Mutations in a nanobody designed against a FeoA family protein

The target is a FeoA family protein from Desulfocurvibacter africanus.

Target sequence: MTQAQPLTSFAAGSRVKVVNFDSCNHARCRLCALGLTPGVMLEIDSGGPGPLRIRVRGSSLVLGQGLASQVLASRVE

Starting nanobody, numbered sequentially rather than by an antibody scheme: QVQLQESGGGLVQAGDSLRLSCAASGRDSDLFFLGWFRQAPGKEREFVAASVLENRYADSVKGRFTISRNNAKNTVYLQMNSLKPEDTAVYYCVALLFYRVNEPITEADIDYWGQGTQVTVSS

All structures and binding outcomes described here are computer predictions, not measurements.

The first step is D111I in the binder's CDR3. Asp111 hydrogen-bonds to the target's His26, forms a salt bridge with Arg30 and packs against both. Predicted affinity decreases relative to the starting design, which remains the parent. The mutant cannot be placed reliably on the target. Isoleucine can make neither polar interaction, which probably leaves these two helix residues without a suitable partner.

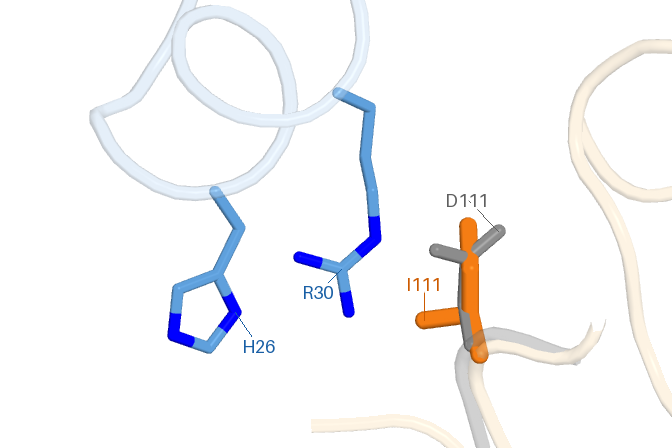
D111I beside the target's His26 and Arg30, with the old side chain in gray, the new one in orange and target residues in blue. The close-ups each come from a single predicted structure, whose polar contacts are dashed; the text follows the consensus of the predictions, so the two can differ.

The next step, L53F, changes a CDR2 leucine that rests on the target's Pro51 and Val62. Following this mutation, the binder is predicted to bind about as strongly as before, and the parent is kept. Phe53 touches only Pro51. Elsewhere, the binder's Leu31 loses the target's Gln70, and its Asp109 loses a backbone hydrogen bond to Arg30. The ring seems to be accommodated without adding useful packing.

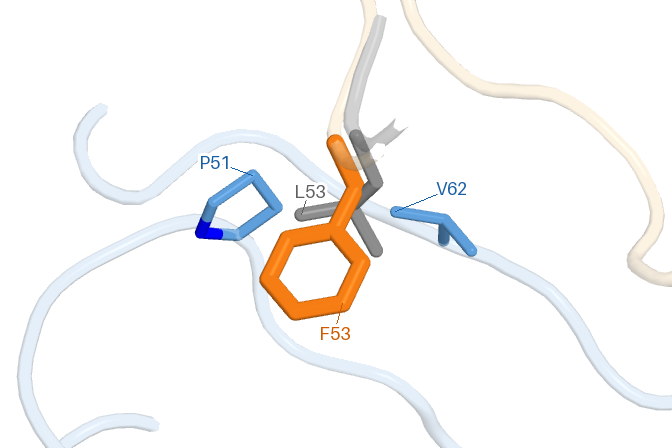
L53F with the target's Pro51 and Val62.

Y112N replaces a CDR3 tyrosine that lies against the target's His26. When it is introduced into the parent, modelled binding holds steady, and the mutation is not adopted. Asn112 makes no lasting contact with the target, and the binder's Leu31 again loses Gln70. The tyrosine's packing therefore appears to contribute little.

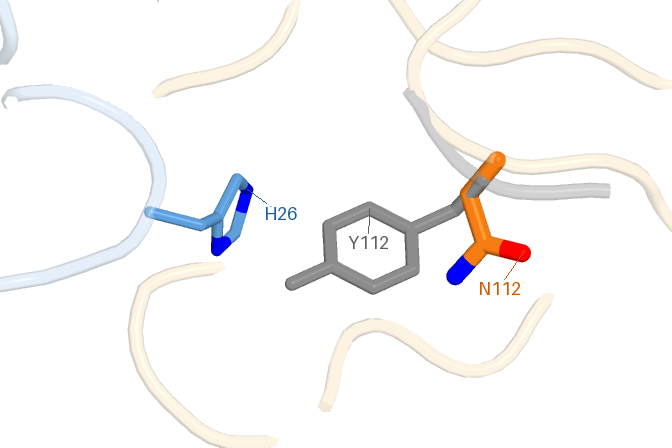
Y112N with the target's His26.

D111G removes the CDR3 side chain that pairs with the target's His26 and Arg30. It is likely a setback for binding, and the parent stands. No dependable bound arrangement emerges. Since both a bulky hydrophobic side chain and the absence of one fare poorly, the loss of the carboxylate is a better explanation than crowding.

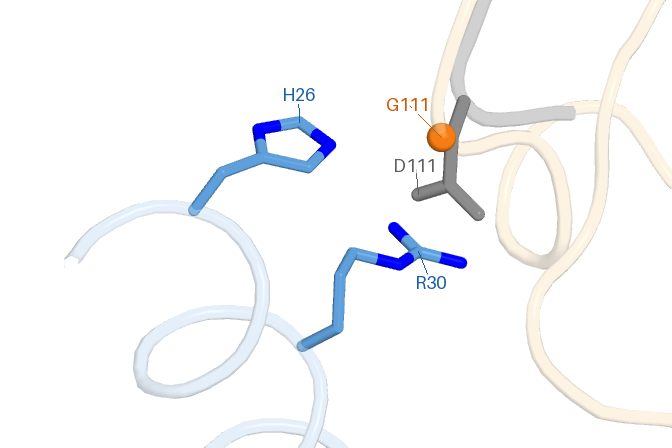
D111G with the target's His26 and Arg30.

F98L alters the CDR3 ring that sits among the target's Arg30, Leu31, Leu34 and Leu63. Computed affinity is maintained, and the parent is unchanged. Leu98 gives up the target's Leu31 but reaches Leu67 and adds a backbone hydrogen bond to Arg30. The binder's Asp109 gains a salt bridge to that arginine, while Leu97 and Asp111 stop packing on it. This leucine-rich patch apparently accepts an aliphatic side chain as readily as an aromatic one.

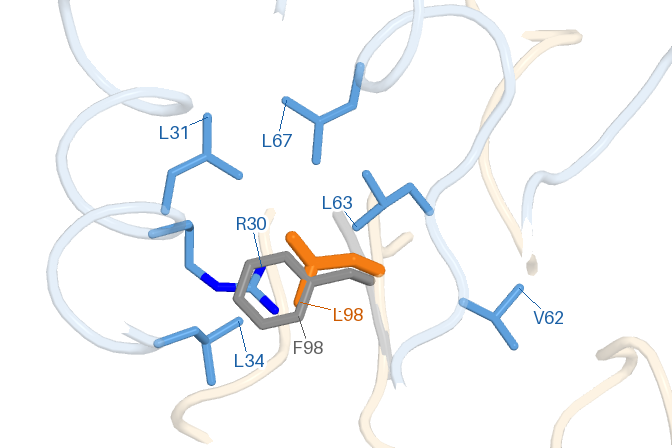
F98L with the target's Arg30, Leu31, Leu34, Val62, Leu63 and Leu67.

The following step combines F33Y in CDR1 with L53P in CDR2. Phe33 covers the target's Pro51, Val62, Leu63 and Gly64, and Leu53 shares the first two. Following these mutations, the binder is expected to bind more weakly, so both are dropped. Its position on the target becomes uncertain. The added hydroxyl may fit poorly against this nonpolar surface, or proline may distort CDR2, and the two effects cannot be separated.

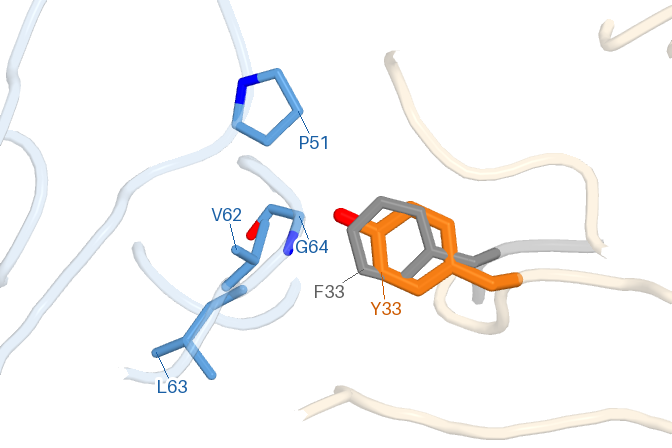
F33Y with the target's Pro51, Val62, Leu63 and Gly64.

D28L and F98N are made together. Asp28 in CDR1 only grazes the target's Cys24 and Gln70, whereas Phe98 occupies the leucine-rich patch beside Arg30. When the pair enters the parent, predicted binding declines, and neither is retained. There is no trustworthy complex to inspect. A polar amide among the target's leucines is a plausible cause, although D28L may also contribute.

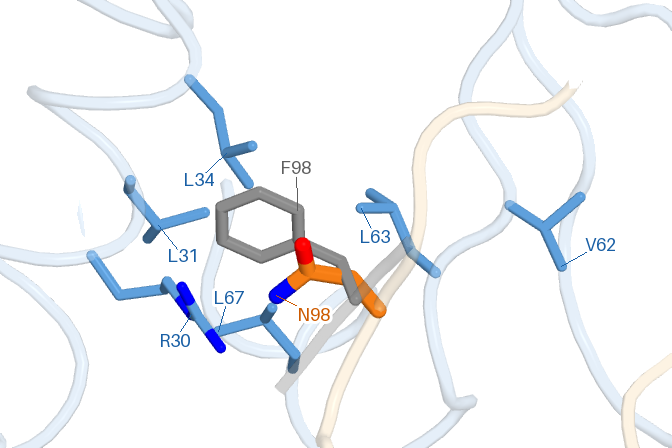
F98N with the target's Arg30, Leu31, Leu34, Val62, Leu63 and Leu67.

L31N changes the binder's CDR1 leucine that contacts the target's Gly66 and Gln70. It is likely an improvement in binding, and this variant becomes the parent. Asn31 touches only Gly66. In CDR3, Leu97 gains a backbone-to-backbone hydrogen bond with the target's Gly64, and Phe98 reaches Leu67. The benefit may be indirect, with a more compact, polar residue letting CDR3 settle closer to the target.

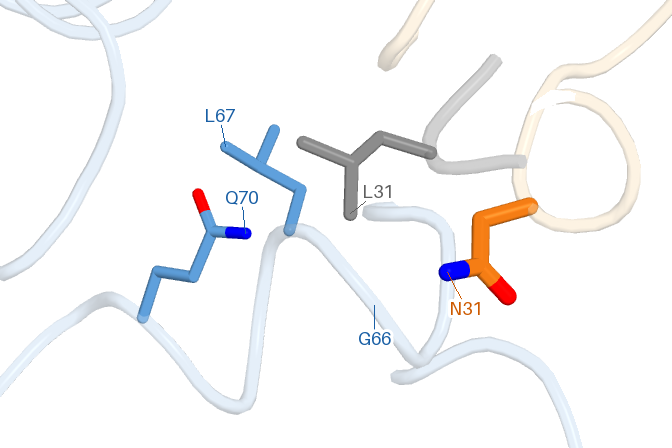
L31N with the target's Gly66, Leu67 and Gln70.

The next step pairs L97M with R100H, both in CDR3. Leu97 packs on the target's Ala27 and bonds through its backbone to Gly64, while Arg100 lies on Leu61. Predicted affinity, with the parent as reference, is maintained, and the pair is set aside. Met97 keeps the backbone bond and trades Ala27 for Leu67, and His100 still contacts Leu61. One packing contact replaces another, perhaps explaining the even result, though opposing effects could also cancel.

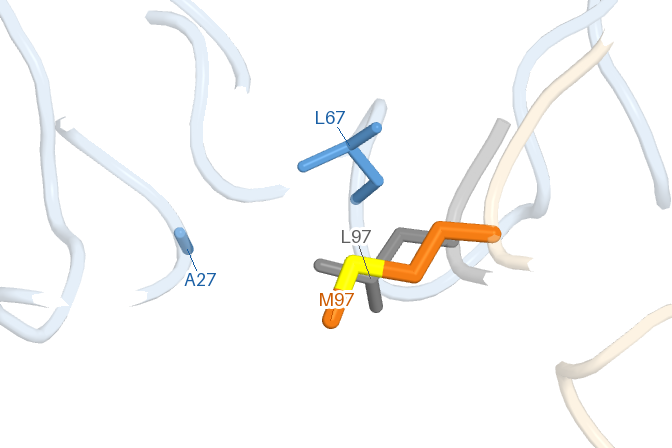
L97M with the target's Ala27 and Leu67.

L97Q replaces the same CDR3 leucine, with its contacts to the target's Ala27 and Gly64. Following this mutation, the binder is predicted to bind more strongly, and Gln97 is carried forward. It keeps both contacts and adds Leu67, while the binder's Asp109 gains a salt bridge to Arg30. Glutamine thus spans Ala27 and Leu67, where leucine in the parent and methionine each touch only one. That reach may account for the gain, especially as the same salt bridge accompanies F98L without benefit.

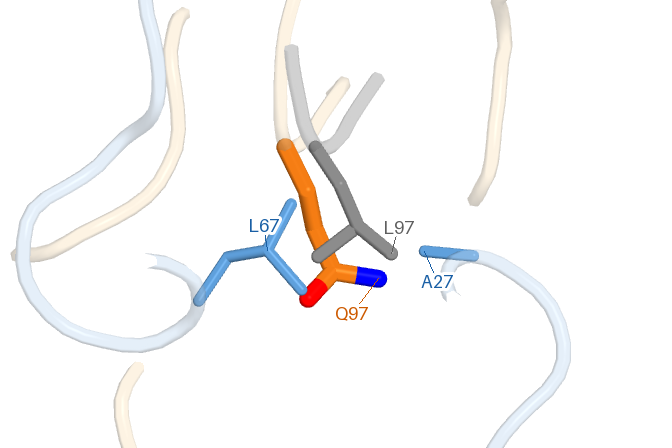
L97Q with the target's Ala27 and Leu67.

F33W enlarges the CDR1 ring that covers the target's Pro51, Val62, Leu63 and Gly64. When it is introduced into the parent, computed binding declines sharply, and it is rejected. Trp33 retains Pro51 and Val62 but loses Leu63 and Gly64. The indole is probably too large to seat closely against the strand. A snug site would also be consistent with the earlier variant containing Tyr33.

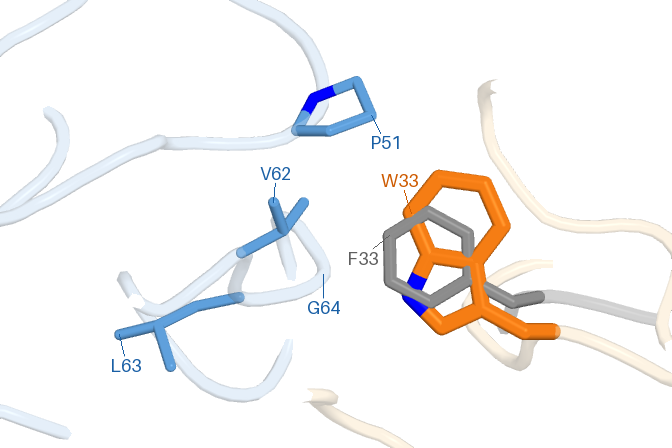
F33W with the target's Pro51, Val62, Leu63 and Gly64.

Another step combines V52L in CDR2 with R100V in CDR3. Val52 has no persistent target contact, and Arg100 packs on the target's Leu34 and Leu61. The pair is likely an improvement in binding, and both mutations join the parent. Leu52 also stays off the target, and Val100 only brushes Leu34, Ser60 and Leu61. The binder's Phe98 gains Leu61 as Val101 loses it, and Asp111 gives up its salt bridge with Arg30. Valine may suit the strand-like backbone and nonpolar surroundings better than arginine, or Leu52 may help within the nanobody. The contacts offer no clear explanation, and neither mutation can be credited alone.

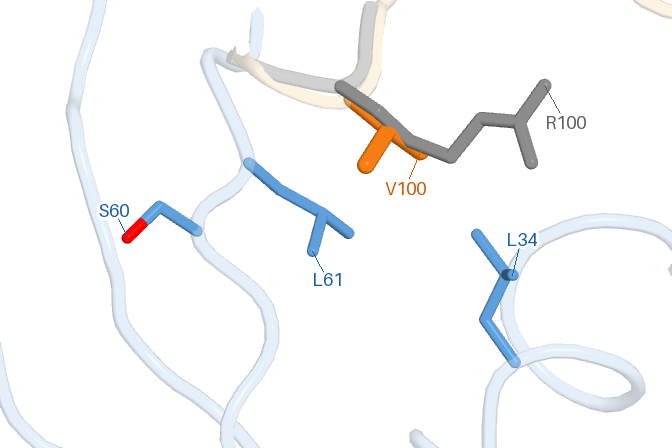
R100V with the target's Leu34, Ser60 and Leu61.

R56K and F98V are then introduced together. Arg56 in CDR2 has no stable target contact, while Phe98 now touches the target's Ala27, Arg30, Leu31, Leu34, Leu61, Leu63 and Leu67. Modelled affinity is maintained, and the parent is kept. Lys56 also lacks a partner, and Val98 loses Ala27 and Leu61, the latter taken up by the binder's Val100. Asp109 loses its packing and backbone hydrogen bond with Arg30. As with Leu98, a smaller hydrophobic side chain seems sufficient for the core of the patch.

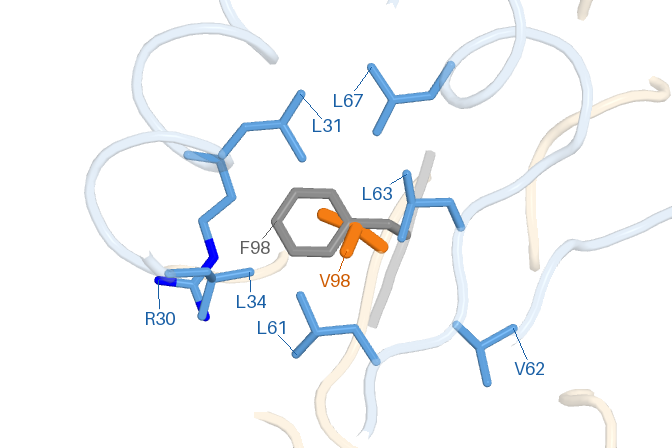
F98V with the target's Arg30, Leu31, Leu34, Leu61, Val62, Leu63 and Leu67.

Y99E changes a CDR3 tyrosine that packs on the target's Val62 and hydrogen-bonds to it backbone to backbone. Following this mutation, the binder is expected to bind far more weakly, and Tyr99 is retained. Glu99 preserves both interactions, so the contacts alone do not explain the drop. A charged side chain may be a poor substitute for a broad ring over the valine, or the tyrosine may help shape the loop.

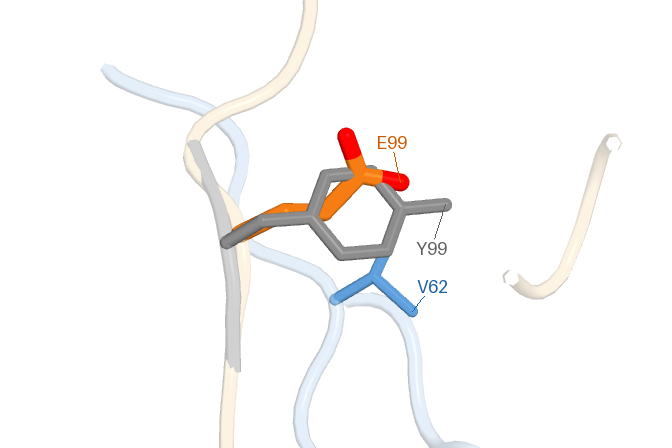
Y99E with the target's Val62.

R56K is next made alone, at the CDR2 position that has no steady contact with the target. When it is introduced into the parent, predicted binding holds steady, and it is not adopted. Lys56 likewise stays clear of the target, as suits a conservative exchange outside the interface. This suggests that F98V is also roughly neutral by itself.

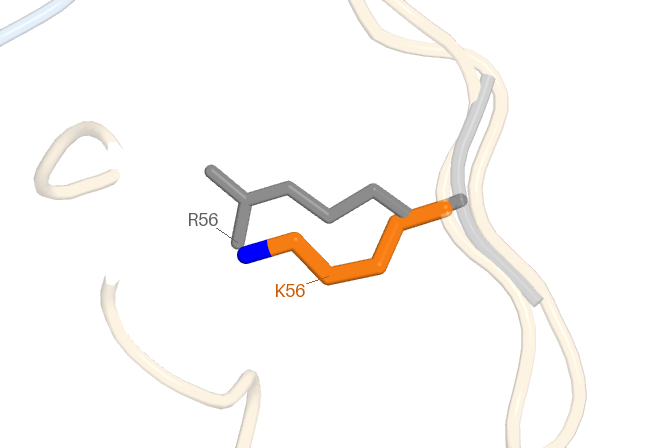
R56K, with no target residue close enough to be drawn.

Y99K replaces the CDR3 tyrosine that packs on and pairs with the target's Val62. It is likely a large setback for binding, and the parent stands. Lys99 keeps the backbone bond but loses the packing. The binder's Glu54 gains a salt bridge to the target's Arg53 and Val101 regains Leu61, but Ala108 and Asp109 lose backbone hydrogen bonds to Arg30, and Asp109 stops packing on it. Both charges fare badly at position 99, which points to a need for the uncharged aromatic side chain.

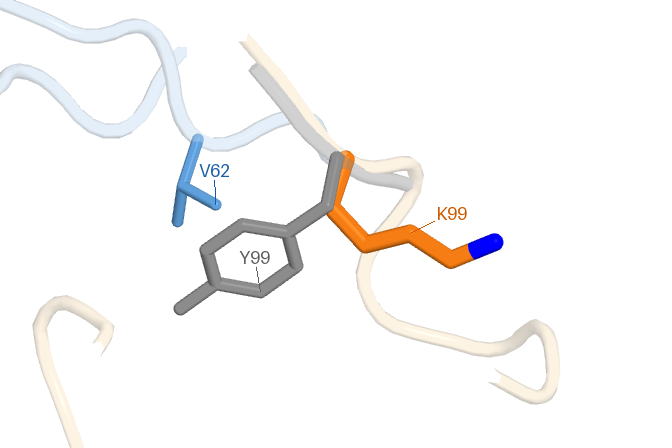
Y99K with the target's Val62.

The best design overall carries L31N, V52L, L97Q and R100V. It is predicted to bind far better than the starting nanobody, and its interface is modelled with confidence.

Its sequence is: QVQLQESGGGLVQAGDSLRLSCAASGRDSDNFFLGWFRQAPGKEREFVAASLLENRYADSVKGRFTISRNNAKNTVYLQMNSLKPEDTAVYYCVALQFYVVNEPITEADIDYWGQGTQVTVSS

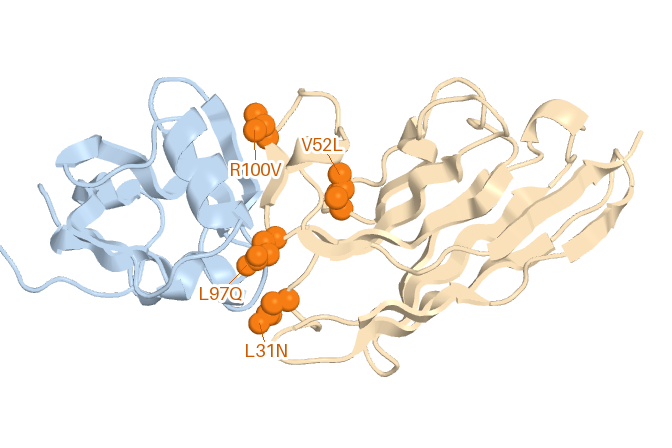
The final complex, with the target in pale blue, the binder in pale orange and side chains that differ from the start as orange spheres.

For this target, the predictions favor a CDR3 that runs along the exposed strand, with backbone hydrogen bonds from binder positions 97, 99 and 101 to the target's Gly64, Val62 and Ser60. They favor tyrosine at 99 over Val62, and a hydrophobic residue at 98, whether phenylalanine, leucine or valine, against the target's Leu31, Leu34, Leu63 and Leu67. Phenylalanine suits position 33, covering Pro51 and Val62 through Gly64, with leucine or phenylalanine beside it at 53. At the target's helix, the preferred arrangement has the binder's Asp111 bonded to His26 and Asp109 paired with Arg30. Asparagine at 31 and glutamine at 97 are favored over leucine, and Leu52 with Val100 is favored as a pair, while positions 56 and 112 tolerate the changes tried. The predictions argue against a charge at 99, tryptophan at 33 and loss of the aspartate at 111, and, less certainly because each accompanies another mutation, against tyrosine at 33, proline at 53 and asparagine at 98.